A surface crowded with glutamate, aspartate and lysine poses a chemical problem for a binder: these side chains are comfortable in water, and covering them is costly unless they find new partners. This site, on a DUF3630 family protein from Colwellia, mixes such charges with leucines and a tryptophan across helices, strands and loops. The binder is a nanobody, with residues numbered sequentially along each chain rather than by an antibody scheme.

Target sequence: MSKNNPFIITKAELFDNQLLFSYQKQWFQEDIETLSTDVFSKLAEFTIIEKIQGADRENIRFSWEKRHFILNFDCYSQSCWIEGGDQQSTELIPDLVKSFELVD

Starting nanobody: QVQLQESGGGLVQAGGSLRLSCTVSGRTDDVLYSGWFRQAAGKGREFVAAMFKKTGTTYHTDSVKGRFTISKDSAKNTMYLQMNSLKPEDTAVYYCAHLRAGNRLRRAEFYSNWGQGTQVTVSS

The predicted pose of the binder on its target:
Amino acid sequence: MSKNNPFIITKAELFDNQLLFSYQKQWFQEDIETLSTDVFSKLAEFTIIEKIQGADRENIRFSWEKRHFILNFDCYSQSCWIEGGDQQSTELIPDLVKSFELVD
Amino acid sequence: QVQLQESGGGLVQAGGSLRLSCTVSGRTDDVLYSGWFRQAAGKGREFVAAMFKKTGTTYHTDSVKGRFTISKDSAKNTMYLQMNSLKPEDTAVYYCAHLRAGNRLRRAEFYSNWGQGTQVTVSS
Repeated sequence: MSKNNPFIITKAELFDNQLLFSYQKQWFQEDIETLSTDVFSKLAEFTIIEKIQGADRENIRFSWEKRHFILNFDCYSQSCWIEGGDQQSTELIPDLVKSFELVD
Repeated sequence: QVQLQESGGGLVQAGGSLRLSCTVSGRTDDVLYSGWFRQAAGKGREFVAAMFKKTGTTYHTDSVKGRFTISKDSAKNTMYLQMNSLKPEDTAVYYCAHLRAGNRLRRAEFYSNWGQGTQVTVSS
């Protein structure tokens, strides 16, 4: 609800055919909605298909540019990454990385 | 060095049609979106349509939906804007350009490699 997001992505990088996010500070399970809202705000258009919430992680399946991806959060490892839902979607991960690059 | 050239503009009666072309020379492997913008006299550049390069997903401003269609011919390195049911308010210089990073596909200030433009004039 609030757009007051204290978490800043310090790095968004391509690794092992995935888009990995790093944050400036530790986050917890209750922060995931804020983190995911911020990530999705950086996409031109998207559709959330499914959210699967666990005790220590969350997986959000979404579509972007006619492809399907999964945004993952793992609290214990402090990991946040996007992977393709299939091989064709994985091929767009480099372009997705560019969508998170600042132009200025 | 990437260069874009628009063509296909001209004078047309209201209700008529034109097809604009945007021919690209140079490397385009770093392009996310190819876009069409227009500029009427005394105004800034207004978003018209865009296409995501790899999948061909298209986006249109509301005032042209159903009338304008963006498409491409990859073999000719050319993007098109088919403009049907033209109105006097469509009169403008039309430009094509590239977006290479970010997500602001409707904002002209984030585009680069602008062509020189092609004039479209729709008489009533």

All structures and changes in binding described here are computed, and none is measured. Each trial makes one or more replacements in the parent, meaning the best design so far, and is compared with it.

Relative to the parent, here the starting design, Tyr33Asn in CDR1 makes the predicted interaction weaker. Tyr33 both packs against and hydrogen bonds to target Glu65, whereas the variant has no reliably modelled pose. Asparagine can also donate a hydrogen bond, but probably lacks the reach and broad face of the ring. Tyr33 stays.

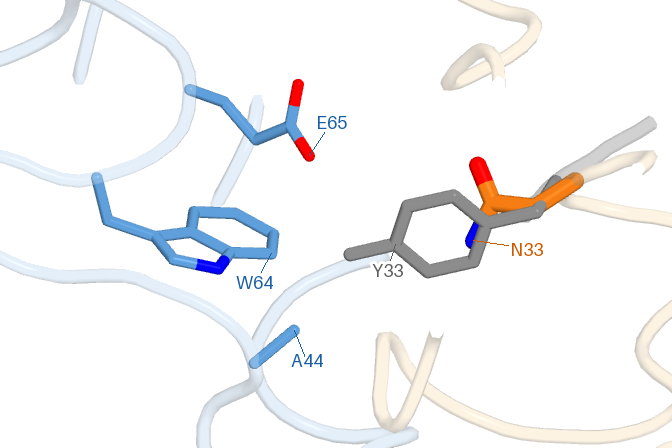
Tyr33Asn near target Ala44, Trp64 and Glu65, with the old side chain gray, the new one orange and target residues blue. Here and below, any dashes link polar atoms that lie close in one sampled model; the text follows the consensus of the predictions, so the two can differ.

Following Phe52Val and Thr55Lys in CDR2, predicted binding is greatly reduced. Phe52 lies against target Trp64, Glu65, Leu92 and Asp95, while Thr55 only grazes the surface around Lys66 and Arg67. The variant cannot be placed with confidence. Valine may leave a gap, and lysine may be repelled by those basic residues, but the trial does not separate the two effects. Both are discarded.

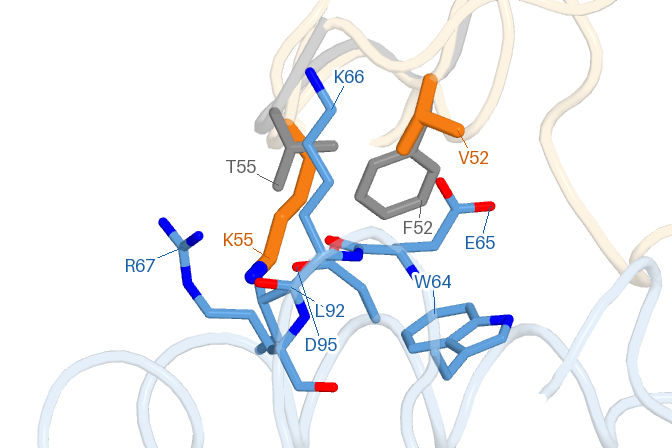
Phe52Val and Thr55Lys laid onto the parent's pose, with target Trp64, Glu65, Lys66, Arg67, Leu92 and Asp95.

The Leu32Phe and Leu105Ile variant's predicted grip is looser than the parent's. In CDR1, Phe32 keeps leucine's contacts with target Asp95 and Lys98 and adds Trp64 and Ser99; in CDR3, Ile105 still rests on target Ala44. However, binder Phe52 loses target Leu92 and binder Thr57 loses target Lys66, so the bigger ring may gain its contacts at CDR2's expense. Neither replacement is kept.

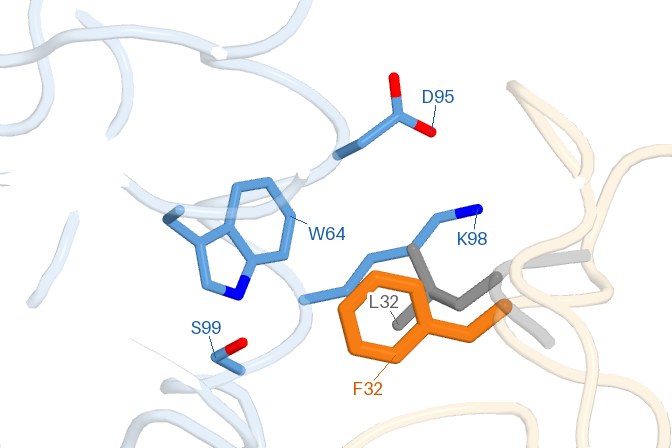
Leu32Phe beside target Trp64, Asp95, Lys98 and Ser99.

Tyr33Leu with Leu105Arg is expected to lower affinity sharply. Leucine cannot supply Tyr33's hydrogen bond to target Glu65, and arginine puts a charge where Leu105 meets target Ala44. No dependable pose emerges. The result fits a need for tyrosine at 33, although the arginine may share the blame, and the parent stands.

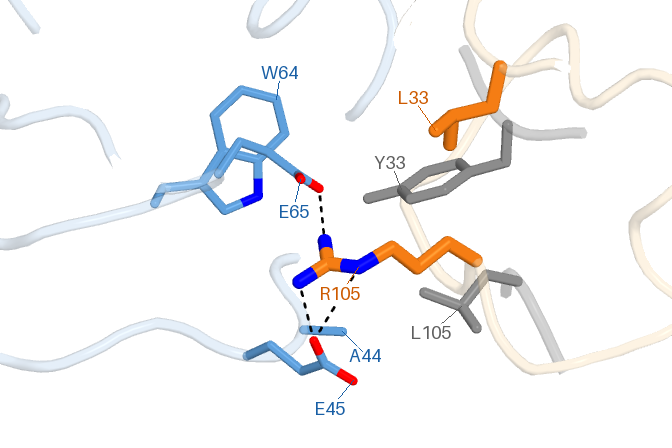
Tyr33Leu and Leu105Arg with target Ala44, Glu45, Trp64 and Glu65.

Arg100Leu and Gly102Asp in CDR3 together make the modelled interaction stronger. Position 100 only brushes target Lys98 either way, and position 102 keeps its main-chain hydrogen bond to that residue. Binder Asn103 trades a bond to the target Lys42 backbone for one to Ser99, and binder Lys54 gains one to the target Glu91 backbone. Removing a positive charge and adding a negative one near a target lysine plausibly helps. This pair defines the new parent.

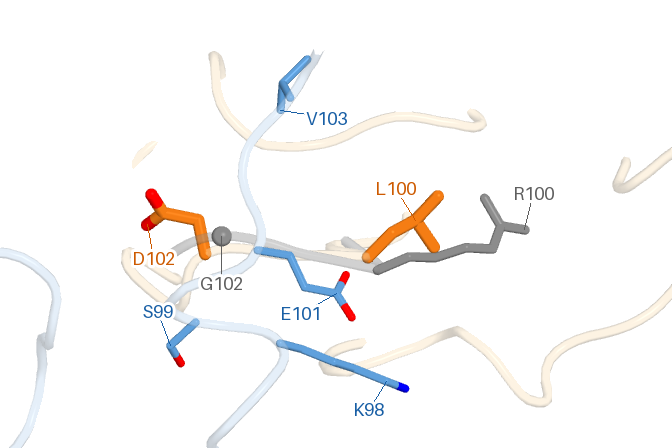
Arg100Leu and Gly102Asp with target Lys98, Ser99, Glu101 and Val103.

With Tyr59Leu in CDR2 and Asn103Lys in CDR3, predicted binding falls steeply. Tyr59 hydrogen bonds to target Glu65, while Asn103 sits against target Leu43, Ala44 and Ser99, bonding to the last two. The variant's placement is uncertain. Leucine has no donor for the glutamate, and lysine may be too long for the space at 103. Both are dropped.

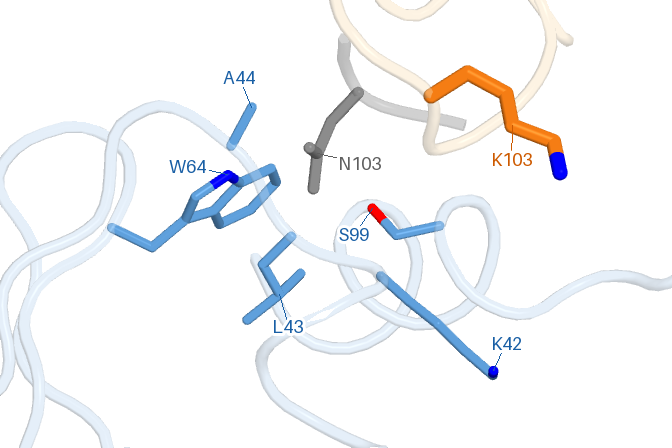
Asn103Lys laid onto the parent's pose, among target Lys42, Leu43, Ala44, Trp64 and Ser99.

The Lys54Ser variant's computed grip is tighter than before. In CDR2, Lys54 forms a salt bridge with target Asp95, packs against Leu92 and bonds to the Glu91 backbone; serine simply hydrogen bonds to Asp95. Fewer contacts thus fare better, perhaps because a short hydroxyl satisfies the carboxylate without the cost of immobilizing and desolvating a lysine. Ser54 is carried forward.

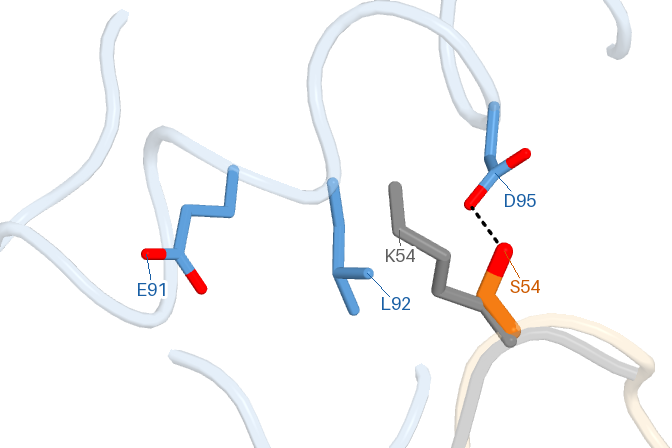
Lys54Ser beside target Glu91, Leu92 and Asp95.

Leu32Ile with Asn103Gly is expected to lower affinity substantially. Ile32 touches target Lys98 but no longer Asp95, and Gly103 retains only a main-chain bond to target Ala44. The whole binder shifts: its Tyr33 and Leu105 gain contact with Ala44, while its Phe52 and Thr55 leave target Leu92. Trimming contacts in two loops at once may let it slide. The parent is retained.

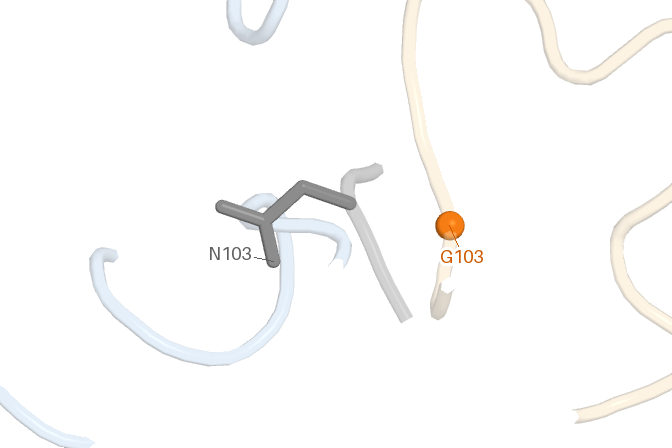
Asn103Gly with the parent laid onto the new pose, where no target residue is close enough to draw.

Leu32Ile with Leu105Phe makes the predicted interaction neither appreciably stronger nor weaker. Ile32 again loses target Asp95, and Phe105 lies against target Glu45, as leucine does in this parent. Binder Asn103 exchanges packing on target Ala44 for Trp64. The replacements could be individually neutral or could offset each other, and neither is adopted here.

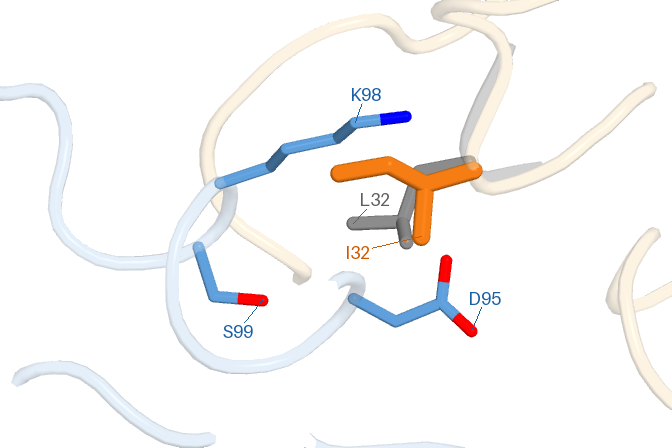
Leu32Ile beside target Asp95, Lys98 and Ser99.

Following Leu32Ile, Asn103Ala and Arg104Lys, modelled binding is much reduced, and no pose is trustworthy. Alanine removes Asn103's side-chain hydrogen bonding near target Ala44 and Ser99, while the neighboring Arg104 has only a glancing contact with Ala44 to lose. As in the earlier pairing of Ile32 with a small residue at 103, two footholds may be disturbed together. All three are set aside.

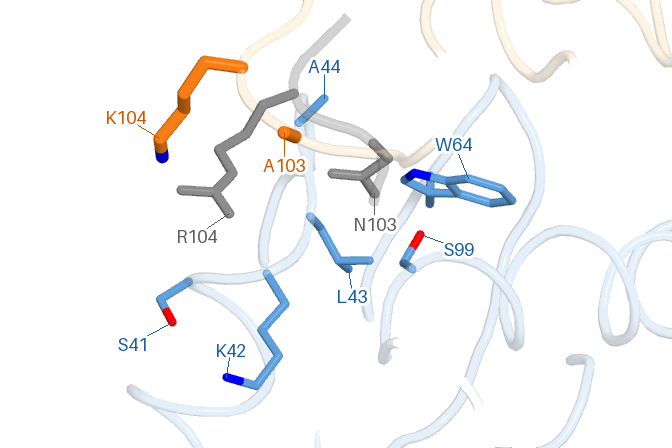
Asn103Ala and Arg104Lys with target Lys42, Leu43, Ala44, Trp64 and Ser99.

The Lys53Arg and Thr57Ser variant's predicted grip is about as tight as before. In CDR2, position 53 has no persistent target contact with either side chain, and serine at 57 only skims target Glu65 and Lys66, where threonine packs against Lys66. These conservative changes appear to lie at a tolerant edge, and the parent is unchanged.

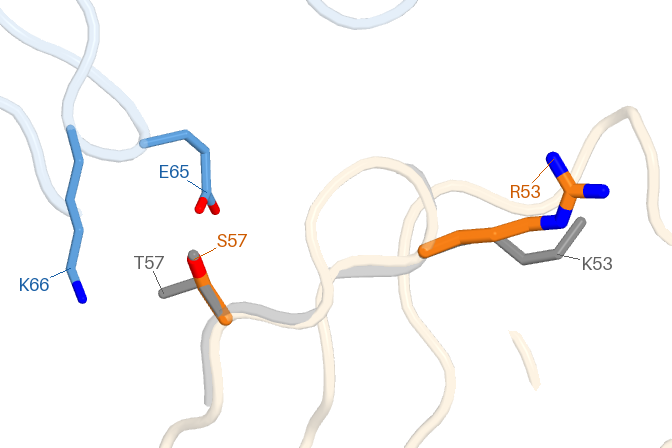
Lys53Arg and Thr57Ser with target Glu65 and Lys66.

Tyr59His is expected to raise affinity. Histidine preserves the hydrogen bond to target Glu65 and the packing against Glu45, though it no longer packs on Glu65, and binder Thr57 gains its own bond to Glu65. A smaller polar ring may fit better beside these carboxylates, offering a donor that the leucine tried earlier lacks. His59 joins the parent.

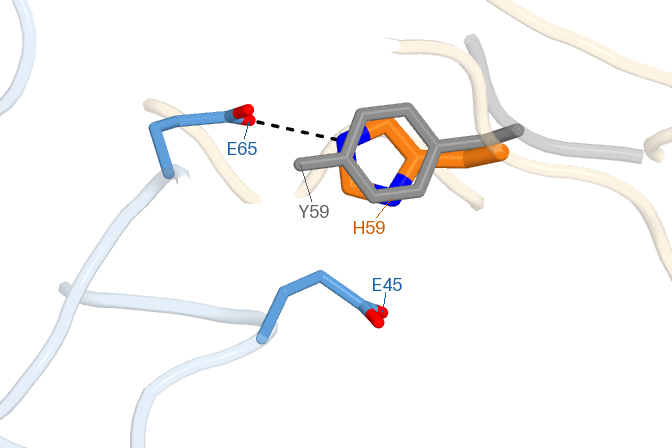
Tyr59His with target Glu45 and Glu65.

Leu32Trp and Phe52His together make the computed interaction far weaker, leaving the pose unresolved. In the parent, Leu32 and Phe52 both meet target Asp95, with Phe52 also covering Trp64 and Leu92. Tryptophan may crowd this shared area, and histidine is a more polar cover for its greasy part. Neither is retained.

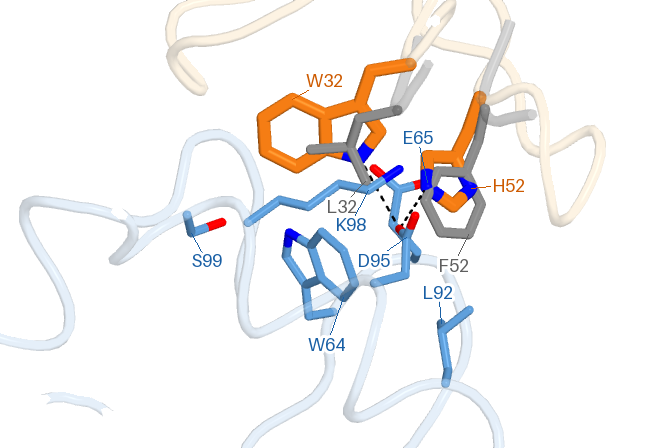
Leu32Trp and Phe52His with target Trp64, Glu65, Leu92, Asp95 and Lys98.

Following Asp30Tyr and Leu32Lys in CDR1, predicted binding is heavily reduced. Tyr30 makes no lasting contact, where aspartate grazes target Lys98. Lys32 gives up leucine's packing for contact with target Trp64 and hydrogen bonds to Ser99 and the Asp95 backbone, while binder Thr57 loses its bond to target Glu65. The new bonds may not repay placing a charge close to target Lys98. The parent stands.

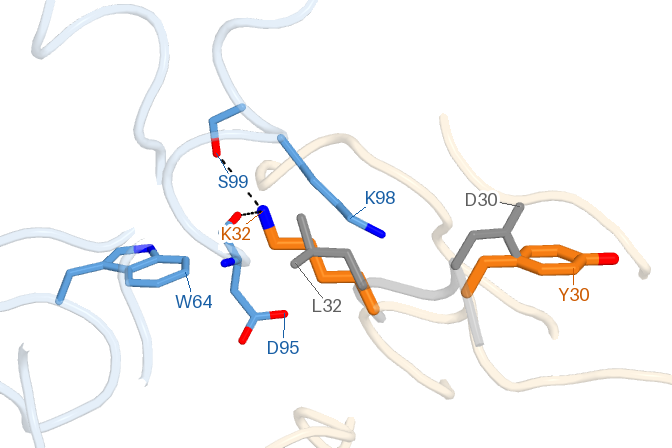
Asp30Tyr and Leu32Lys with target Trp64, Asp95, Lys98 and Ser99.

The Leu32Ile variant, now with no accompanying replacement, has a looser predicted grip. Isoleucine keeps target Lys98 but loses Asp95, and in CDR3 Asp102 loses its main-chain bond to Lys98 while Ala101 leaves target Glu101. Because the two side chains are isomers, the difference probably lies in shape, with isoleucine branching closer to the backbone. Leu32 stays.

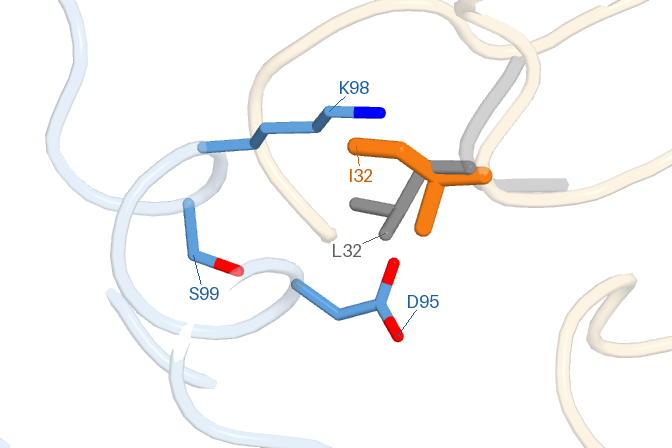
Leu32Ile with target Asp95, Lys98 and Ser99.

Asn103Gly with Leu105Phe is expected to raise affinity. Gly103 replaces asparagine's contacts with main-chain hydrogen bonds to target Ala44 and Ser99, and Phe105 covers target Ala44 as well as Glu45. Binder Arg104 now packs against target Lys42, and binder His59 bonds to target Glu45. Glycine may let the loop settle closer while the ring supports it. Each replacement appeared earlier alongside Ile32 without a gain, so context seems to matter; neither is tested alone. Both enter the parent.

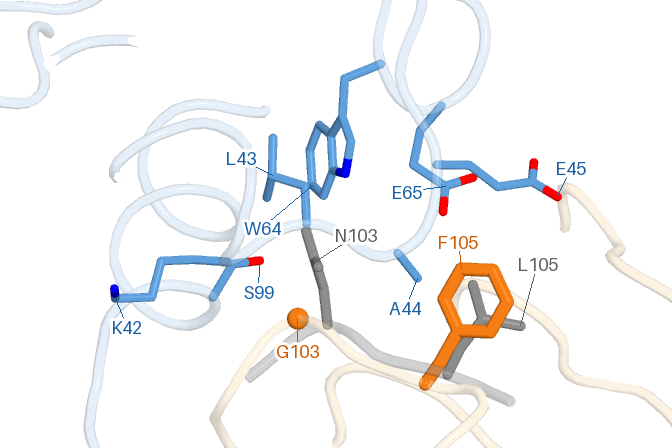
Asn103Gly and Leu105Phe with target Lys42, Leu43, Ala44, Glu45 and Ser99.

Relative to this parent, Arg104Leu makes the predicted interaction much weaker, and the binder has no well-defined pose. Arg104's contact is packing against target Lys42, which hardly explains so large a loss. Its length or its polar tip may help hold the loop in shape. Arginine is kept.

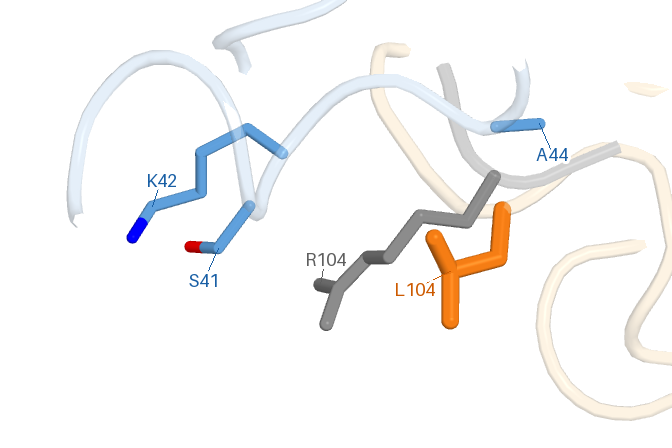
Arg104Leu laid onto the parent's pose, with target Ser41, Lys42 and Ala44.

Following Asp30Leu in CDR1 and Leu100Tyr and Phe110Pro in CDR3, predicted binding is enhanced. Position 30 goes from brushing target Lys98 to bonding to it through the binder's backbone. Tyr100 remains marginal to Lys98, and Pro110 rests on target Val103 as phenylalanine does, while binder Arg106 loses some contact with target Ala44 and Glu45. Proline may stiffen the loop, but these contacts explain little and no single replacement can be credited. All three are carried forward.

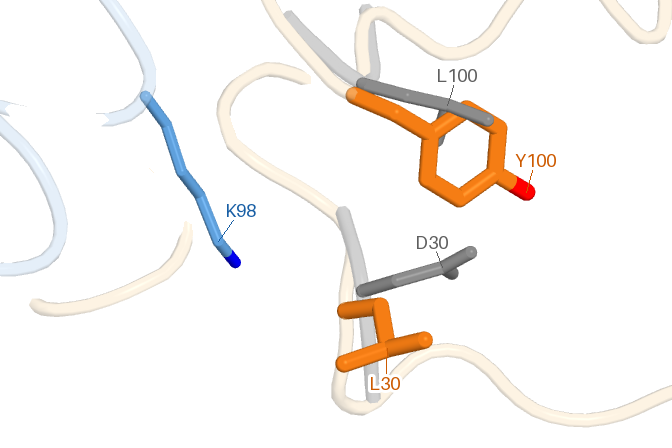
Asp30Leu and Leu100Tyr with target Lys98.

The Asp102Val and Gly103Leu variant's modelled grip is far looser, with no reliable pose. In the parent, Asp102 makes main-chain bonds with target Lys98 and Glu101, packs against Leu102 and bonds to the Val103 backbone, while Gly103 bridges target Ala44 and Ser99. Valine has no polar side chain to offer, and leucine probably obstructs the close approach of the backbones. Both are rejected.

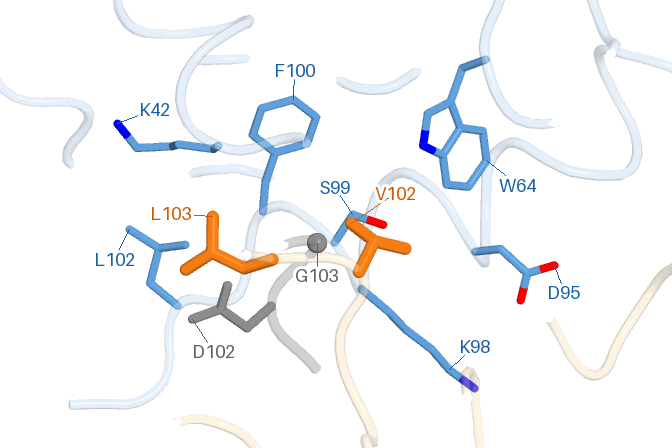
Asp102Val and Gly103Leu laid onto the parent's pose, with target Lys42, Trp64, Lys98, Ser99 and Leu102.

The best design overall carries Asp30Leu, Lys54Ser, Tyr59His, Arg100Tyr, Gly102Asp, Asn103Gly, Leu105Phe and Phe110Pro. Its interface is confidently modelled, and it is predicted to bind far better than the starting nanobody.

Final nanobody: QVQLQESGGGLVQAGGSLRLSCTVSGRTDLVLYSGWFRQAAGKGREFVAAMFKSTGTTHHTDSVKGRFTISKDSAKNTMYLQMNSLKPEDTAVYYCAHLYADGRFRRAEPYSNWGQGTQVTVSS

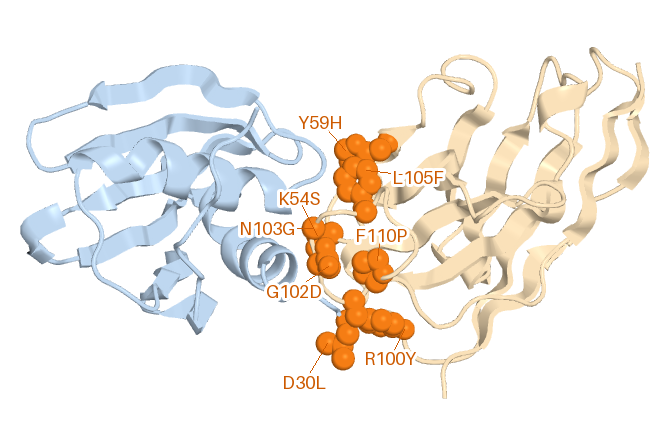
The whole final complex, with the target pale blue, the binder pale orange and side chains that differ from the start as orange spheres.

The predictions favor a binder that combines closely fitted packing with hydrogen bonds to the target's acids. Binder Leu32 lies against target Asp95 and Lys98, and Phe52 covers target Trp64 and Leu92. Binder Tyr33 and His59 offer rings with donors to target Glu65, with His59 also reaching Glu45, and a short hydroxyl at binder position 54 suits target Asp95 better than lysine.

In CDR3, the predictions favor backbone meeting backbone, through Asp102 and Gly103, the glycine in company with Leu32 and Phe105. Binder Arg104 rests on target Lys42, Phe105 covers target Ala44 and Glu45, and Arg106 forms a salt bridge with Glu45. Positions 53 and 57 appear to tolerate conservative changes. The replacements to avoid are isoleucine at 32, asparagine at 33 and leucine at 104, each unfavorable alone. On the less direct evidence of combined replacements, the predictions also disfavor bulk or charge at 32, loss of the phenyl ring at 52, leucine at 33 or 59, and large side chains at 103.